User: The target is a bacterial stress-response A/B barrel domain-containing protein.

Target sequence: MPQVHHMVLLKFKQDVNDAMIAEVLQAVEQLKHSIPGIDYCSSGAYSSPEGFNKGFTHGFLTTFESAAARDRYLPHPKHEIVKNALFALLEDAVAFDFVAD

Starting nanobody, numbered sequentially along the chain: EVQLVESGGGVVQPGGSLRLSCAASGFTGDILIMYWYRQAAGIERELIASIFPSGGTIYVDSVKGRFTISRDNSENTMYLQMNSLRAEDTGLYYCARLDLDTGPGPSLFLYWGQGTLVTVSS

Predicted starting complex, target first:
């Protein structure tokens, strides 16, 4: 079963500070220890000098062992509670999933 | 054993105030996020407020300006001050917390309280 990469770009509301961003992204990263089927998860701030981020300042990448693993993750109660906290901080987000070759 | 116990619910007239408490006991992990949710009859639970370890807070638009989440780390207690209450605020109010246990093999733990009932009626 091929891996699935889940890439999410984040644009935070103006009144959200760096400490809150770090705390919510820590919760996102820690999901890999509690929900089966996550091979990798990392998050960070935009760092490219090219500037093609379109105002998205942060992102995370989660790699699932399969599409089925991603589909079980999405409704998981721990994911839902972390997602709710994250989305309350966001002005906008882009989620882009693709199957690894 | 771990417990979250909500208290402070009751019956109040529109425009009134209530202060909810969520007392935590038996926890050994580090808090990542604490929450208040509410559930009206026949509706799914909705997030209404969150508080982070740094003290940052989030509110949904329907309660912003009327509700204040806070916590007292020395007493392991989270609060929700609810002012200017409306009939649509009626529901069962739950506290929840997401903890990180940093023992061998870190794990996230999600805990829910039992709920405290708030009724806003004339």
């Amino acid at each position: 079963m091929p891996q699935v990469h889940h890439m999410v770009l984040l644009k935070f509301k103006q009144d959200v500070n760096d400490a809150m961003i770090a705390e919510v992204l820590q919760a996102v990263e820690q999901l890999k220890h509690s929900i089966p089927g996550i091979d990798y998860c990392s998050s960070g701030a935009y760092s490219s000098p090219e500037g093609f981020n379109k105002g998205f300042t942060h992102g995370f990448l989660t790699t699932f062992e399969s599409a089925a693993a991603r589909d079980r993750y999405l409704p998981h109660p721990k994911h839902e509670i972390v997602k709710n906290a994250l989305f309350a901080l966001l002005e906008d987000a882009v989620a882009f999933d693709f199957v690894a070759d | 054993e771990v417990q979250l116990v909500e208290s402070g619910g009751g019956v109040v007239q529109p425009g009134g105030s209530l202060r909810l408490s969520c007392a935590a006991s038996g926890f050994t992990g580090d808090i990542l996020i604490m929450y208040w949710y509410r559930q009206a009859a026949g509706i799914e639970r909705e997030l209404i407020a969150s508080i982070f370890p740094s003290g940052g807070t989030i509110y949904v638009d329907s309660v912003k300006g009327r509700f204040t989440i806070s916590r007292d780390n020395s007493e392991n207690t989270m609060y929700l001050q609810m002012n200017s209450l409306r009939a649509e605020d009626t529901g069962l109010y739950y506290c929840a917390r997401l903890d990180l246990d940093t023992g061998p093999g870190p794990s996230l733990f999600l805990y829910w309280g039992q709920g405290t009932l708030v009724t806003v009626s004339s």

Model: All structures and outcomes here are predictions about the interface, with no experiment behind them.

User: What does p.Ser54Arg do to the starting nanobody?

Model: Ser54, in CDR2, hydrogen-bonds to target Glu23 through both side chain and backbone. The variant is inferior by the score, so the starting design remains the parent, the best design so far. Arginine keeps the backbone bond, forms a salt bridge with Glu23 and reaches target Ala19, but a flexible charged arm may suit this spot less than serine's short hydroxyl.

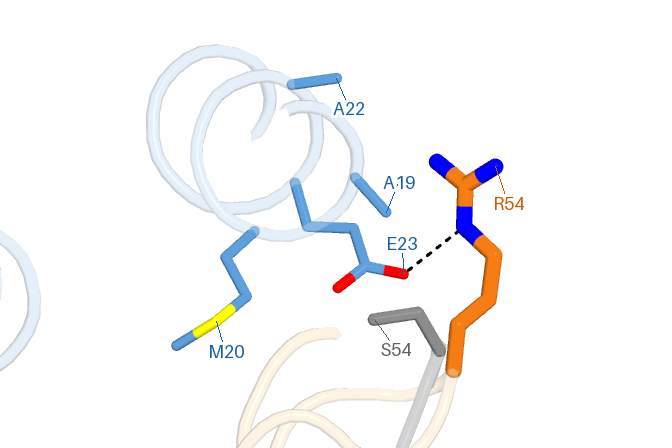
The p.Ser54Arg change beside target Ala19 and Glu23, with the old side chain gray, the new one orange and target residues blue. Dashes in these pictures mark polar contacts in a single prediction; the discussion ignores those that don't recur across predictions.

User: What about p.Phe52Tyr + p.Pro106His?

Model: Phe52 in CDR2 rests on target Met20, Glu23 and Val24, and Pro106 in CDR3 on target His33. The pair is predicted to be harmful and is dropped. Tyr52 bonds to the backbone of target Ala85 but leaves Val24, while His106 only grazes the target. Binder Tyr35 and Tyr37 also lose their hydrogen bonds. Poorer packing may be responsible, though neither change is isolated.

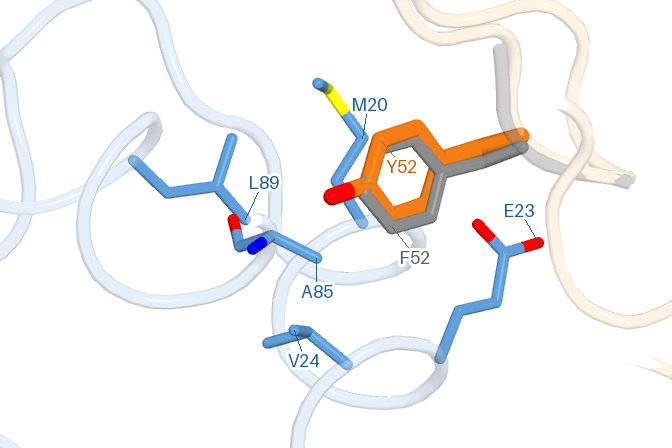
The p.Phe52Tyr change among target Met20, Glu23, Val24 and Ala85.

User: How does p.Gly56Glu + p.Ile58Leu fare?

Model: Both sit in CDR2, where Gly56 brushes target Met20 and Ile58 lies against target Ala88 and Leu89. This variant is far inferior by the score, and the parent stays. No reliable binding arrangement emerges. A carboxylate beside a nonpolar patch could be costly, but so could the altered branching at position 58.

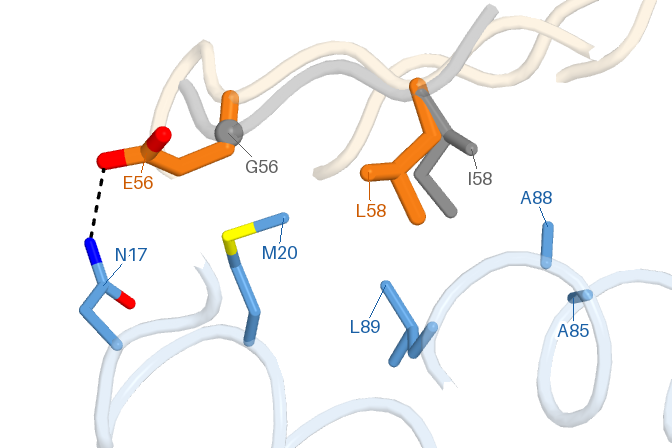
The p.Gly56Glu + p.Ile58Leu changes near target Met20, Ala88 and Leu89.

User: And p.Phe52His + p.Ser54Lys?

Model: Phe52 covers target Met20, Glu23 and Val24, with Ser54 bonded to the same glutamate. Replacing both is predicted to be very harmful, so the pair is set aside. The nanobody cannot be placed with confidence, perhaps because a hydrophobic ring and a short hydrogen-bond donor disappear together from one target helix.

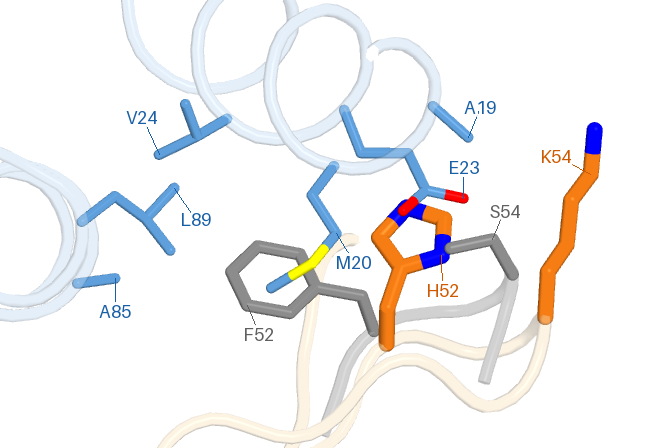
The p.Phe52His + p.Ser54Lys variant laid onto the parent's pose, by target Met20, Glu23 and Val24.

User: What happens with p.Pro106Ile?

Model: Pro106 leans on target His33. The change is predicted to be harmless but brings no gain, and the parent is kept. Isoleucine meets the same histidine, suggesting that another nonpolar side chain can stand in for the proline ring.

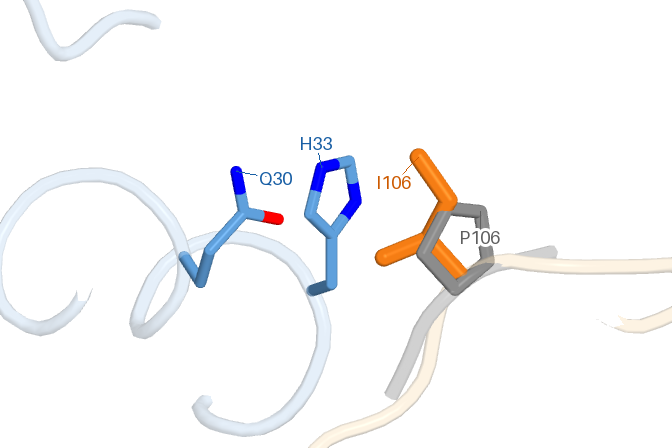
The p.Pro106Ile change beside target Gln30 and His33.

User: How about p.Tyr35Lys + p.Pro53Val?

Model: Tyr35 in CDR1 contacts target Ile81 and Ala85 and hydrogen-bonds to the Ile81 backbone, while Pro53 in CDR2 touches target Glu23. By the score the variant is far inferior, and it is discarded. There is no trustworthy pose to inspect. Burying lysine's charge against nonpolar residues is a plausible cause, although the valine may contribute.

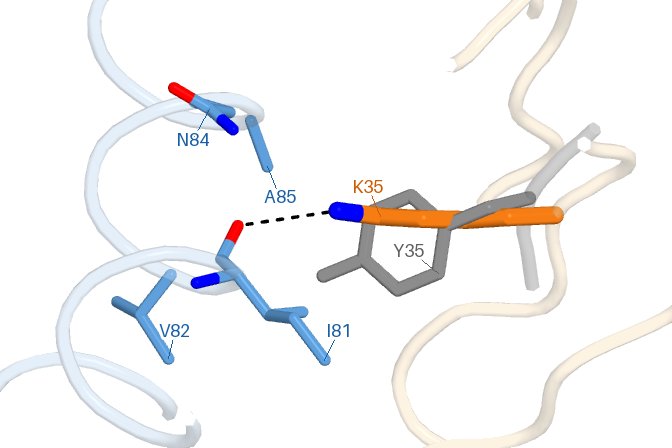
The p.Tyr35Lys change near target Ile81, Val82 and Ala85.

User: What does p.Ser107Gly do?

Model: Ser107 in CDR3 only skims target His33 and Ser34. The variant is about level with the parent by the score and is not adopted. Glycine is just as peripheral. Binder Leu32 and Leu108 gain packing on target Gln26 and Ala27, respectively, while binder Tyr35 and Tyr37 lose their hydrogen bonds to target Ile81 and Asn84. These shifts may cancel, or the bonds may matter little.

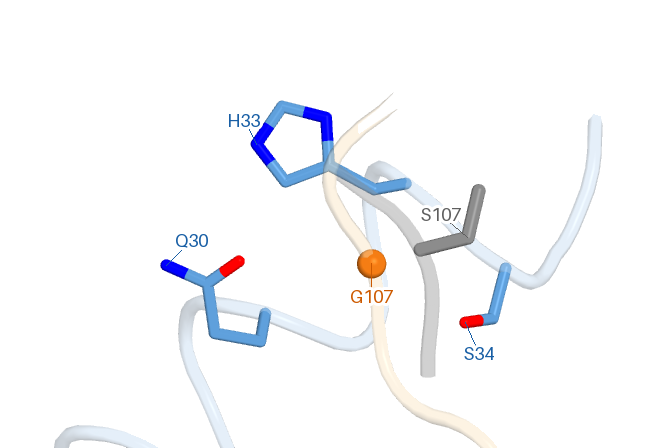
The p.Ser107Gly change beside target His33 and Ser34.

User: And p.Gly56Arg?

Model: Gly56 makes glancing contact with target Met20. Arginine here is predicted to be very harmful, so glycine stays. No dependable complex is modelled, as with the earlier pair containing glutamate. With both charges faring badly, the likelier problem is bulk or the loss of glycine's backbone freedom.

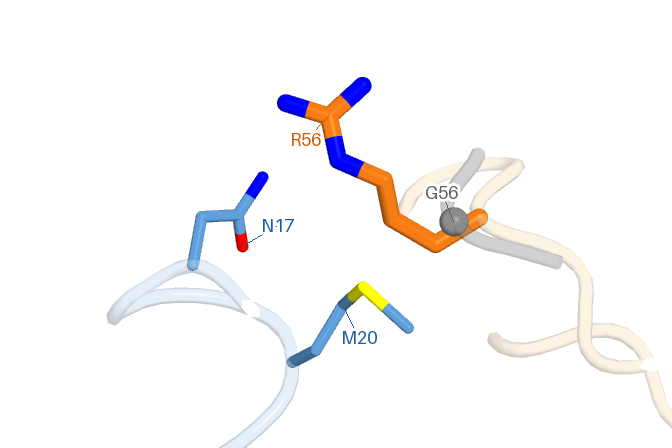
The p.Gly56Arg change near target Asn17 and Met20.

User: How does p.Leu110Trp compare?

Model: Leu110 in CDR3 sits against target Ile81. The variant is far inferior by the score and is not kept. Its placement is too uncertain to give contacts. Tryptophan is also hydrophobic, so its large, rigid ring may simply not fit.

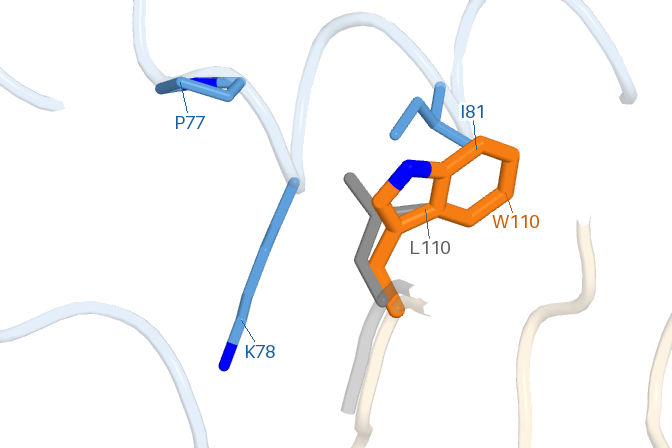
The p.Leu110Trp change beside target Pro77, Lys78 and Ile81.

User: What about p.Gly103Ser + p.Phe109Leu?

Model: Neither of these CDR3 residues touches the target consistently. The pair is predicted to be helpful, and this variant becomes the parent. The new residues make no lasting contact either, so the contacts do not explain the gain. An effect on loop shape is possible, but neither change can be credited alone.

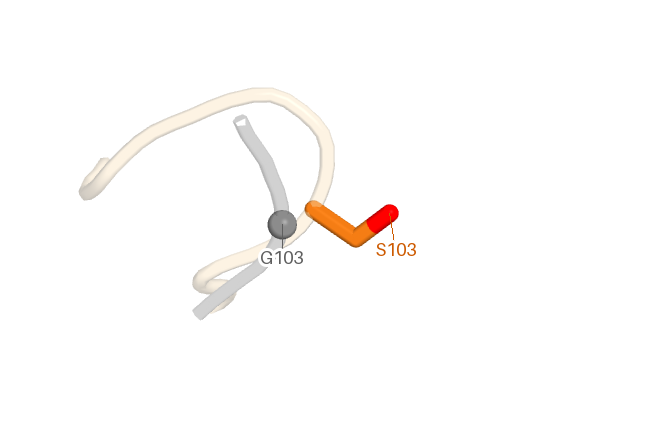
The p.Gly103Ser change, with no target residue close enough to draw.

User: What happens with p.Tyr35Asn?

Model: Tyr35 lies on target Ile81 and Ala85 and bonds to the Ile81 backbone. The variant is superior by the score and takes over as parent. Asparagine hardly reaches Ile81, but binder Leu98 now packs there, and binder Phe52 extends to target Leu89. Removing the bulky ring may let neighbouring side chains settle closer, without the charge that lysine brings.

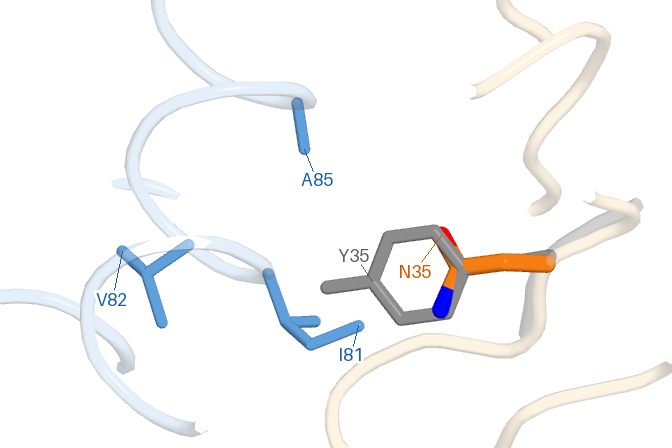
The p.Tyr35Asn change near target Ile81, Val82 and Ala85.

User: And p.Ile58Ala?

Model: In this parent, Ile58 contacts target Ala85, Ala88 and Leu89. The change is predicted to be helpful and is carried forward. Alanine still meets Ala88 and Leu89, and binder Ile33 gains packing on target Val82. A methyl group seems sufficient here and may allow a closer fit against the helix.

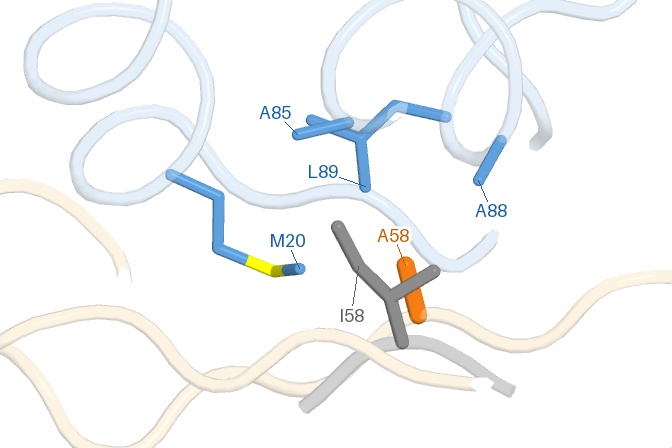
The p.Ile58Ala change beside target Ala85, Ala88 and Leu89.

User: How does p.Pro53Arg + p.Pro106Gly fare?

Model: Pro53 rests on target Glu23 and Pro106 on target His33. The variant is inferior by the score, leaving the parent in place. Arg53 hydrogen-bonds to target Gln26, while Gly106 makes only faint contact. Binder Ser107 replaces Leu108 in packing on target Ser34, and binder Ile33 and Ala58 lose target Val82 and Ala88, respectively. Removing both prolines may loosen the loops, though their shares cannot be separated.

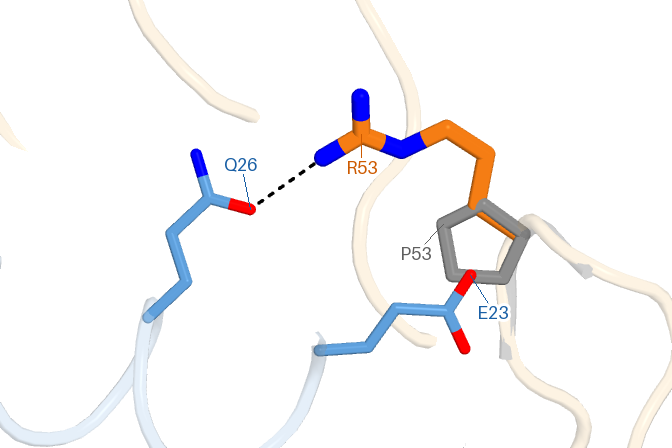
The p.Pro53Arg change near target Glu23 and Gln26.

User: What does p.Gly56Ala do?

Model: Gly56 lies just within reach of target Met20. Even this small addition is predicted to be harmful, and it is dropped. Alanine packs against Met20, but binder Phe52 loses that contact, and binder Pro53 and Ala58 lose target Glu23 and Ala88, respectively. The methyl group appears to disturb the seating of CDR2, consistent with the larger residues tried here.

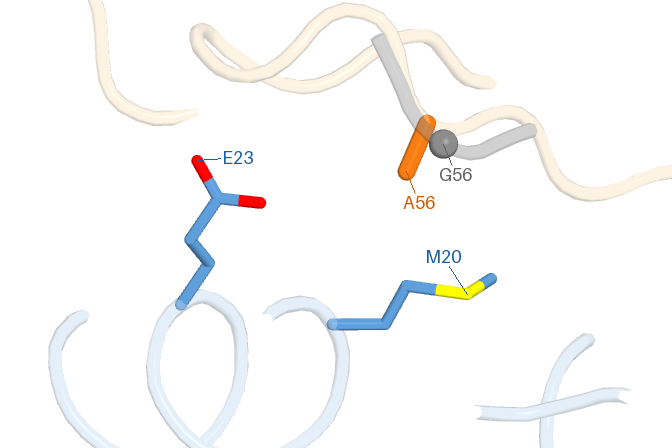
The p.Gly56Ala change beside target Met20 and Glu23.

User: How about p.Pro53Lys + p.Tyr59Glu?

Model: Pro53 contacts target Glu23, and Tyr59, also in CDR2, grazes target Lys13 and Ala88. Together the changes are predicted to be harmless, with no advantage, so the parent stands. Lys53 only brushes Glu23, and Glu59 has no stable partner. Binder Ala58 loses target Leu89, but binder Asn35 bonds to the backbone of target Ile81, and binder Tyr37 and Ser50 pack against target Asn84 and Ala85, respectively. The gains may offset the losses.

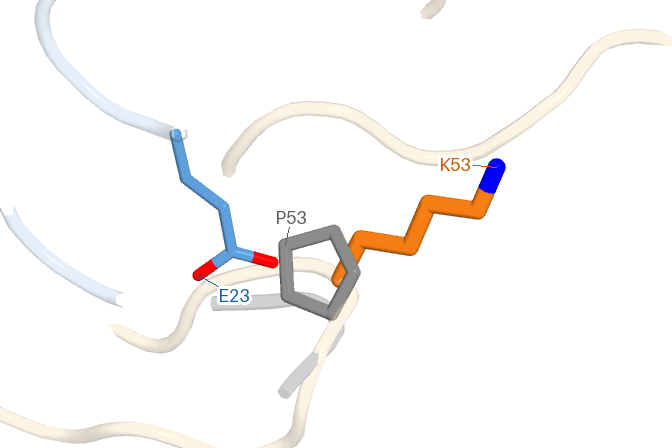
The p.Pro53Lys change beside target Glu23.

User: And p.Ser50Gly + p.Leu100Asp?

Model: Ser50 in CDR2 lightly touches target Ala85, and Leu100 in CDR3 lies along target Gln30. By the score this variant is inferior, and it is not retained. Gly50 has no persistent contact, Asp100 only skims target Gln26 and Gln30, and binder Ala58 loses target Ala88. A short, charged aspartate probably cannot replace leucine's packing, though the glycine may also matter.

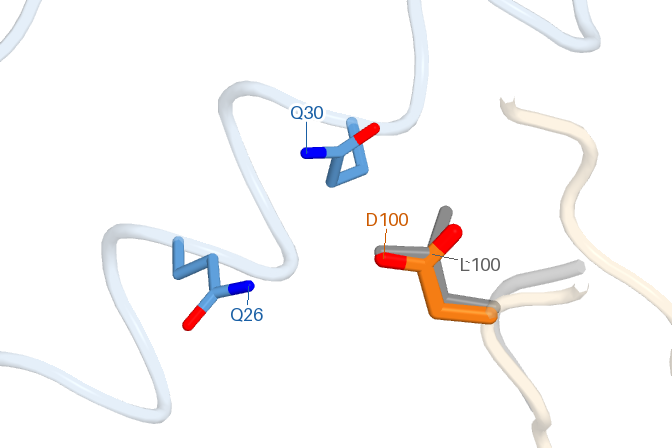
The p.Leu100Asp change near target Gln26 and Gln30.

User: Which design ranks highest overall?

Model: The variant carrying p.Tyr35Asn + p.Ile58Ala + p.Gly103Ser + p.Phe109Leu does. It is far superior to the start by the score, and its interface is predicted with confidence.

Its sequence is: EVQLVESGGGVVQPGGSLRLSCAASGFTGDILIMNWYRQAAGIERELIASIFPSGGTAYVDSVKGRFTISRDNSENTMYLQMNSLRAEDTGLYYCARLDLDTSPGPSLLLYWGQGTLVTVSS

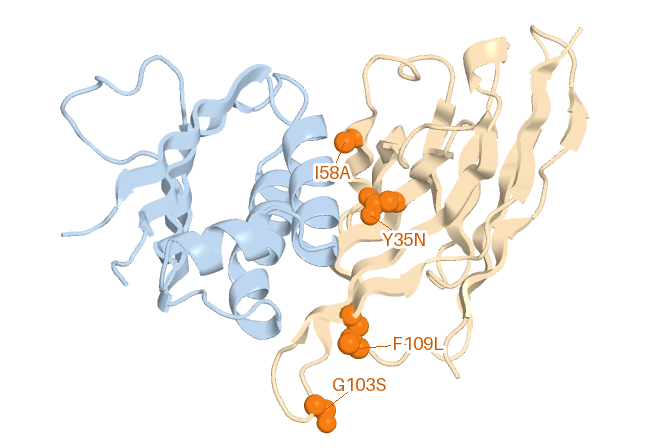
The whole final complex, with the target pale blue, the binder pale orange and side chains that differ from the start as orange spheres.

User: What does this target want from a binder?

Model: The predictions favor close, mostly nonpolar packing along two helical stretches. On the target stretch from Met20 to Ser34, binder Phe52 supplies a hydrophobic ring and Ser54 a short hydrogen-bonding partner for target Glu23. Binder Leu32, Leu100 and Leu108 cover target Ala27, Gln30 and Leu31, and Leu108 adds backbone hydrogen bonds to target Ser34 and Lys78. Proline or isoleucine at binder position 106 suits target His33.

On the target stretch from Pro77 to Leu89, Ile81 is surrounded by binder Tyr37, Leu98, Leu110 and Trp112. Binder Ile33 meets target Val82 and Ala85, and Tyr37 hydrogen-bonds to target Asn84. Binder Lys64 also forms a salt bridge with target Asp15, although it lies near the like-charged target Lys13. Many of these positions are never varied, so their importance is inferred from contacts alone.

The predictions also favor small residues at three binder positions: asparagine at 35, glycine at 56 and alanine at 58. Ser103 and Leu109 are favored as a pair in CDR3. They disfavor a side chain at 56, arginine at 54 and tryptophan at 110 and, on the weaker evidence of paired changes, more polar rings at 52 or a charge at 35 or 100. An added contact or salt bridge does not by itself improve predicted binding, while trimming a side chain can help when its neighbours then pack better.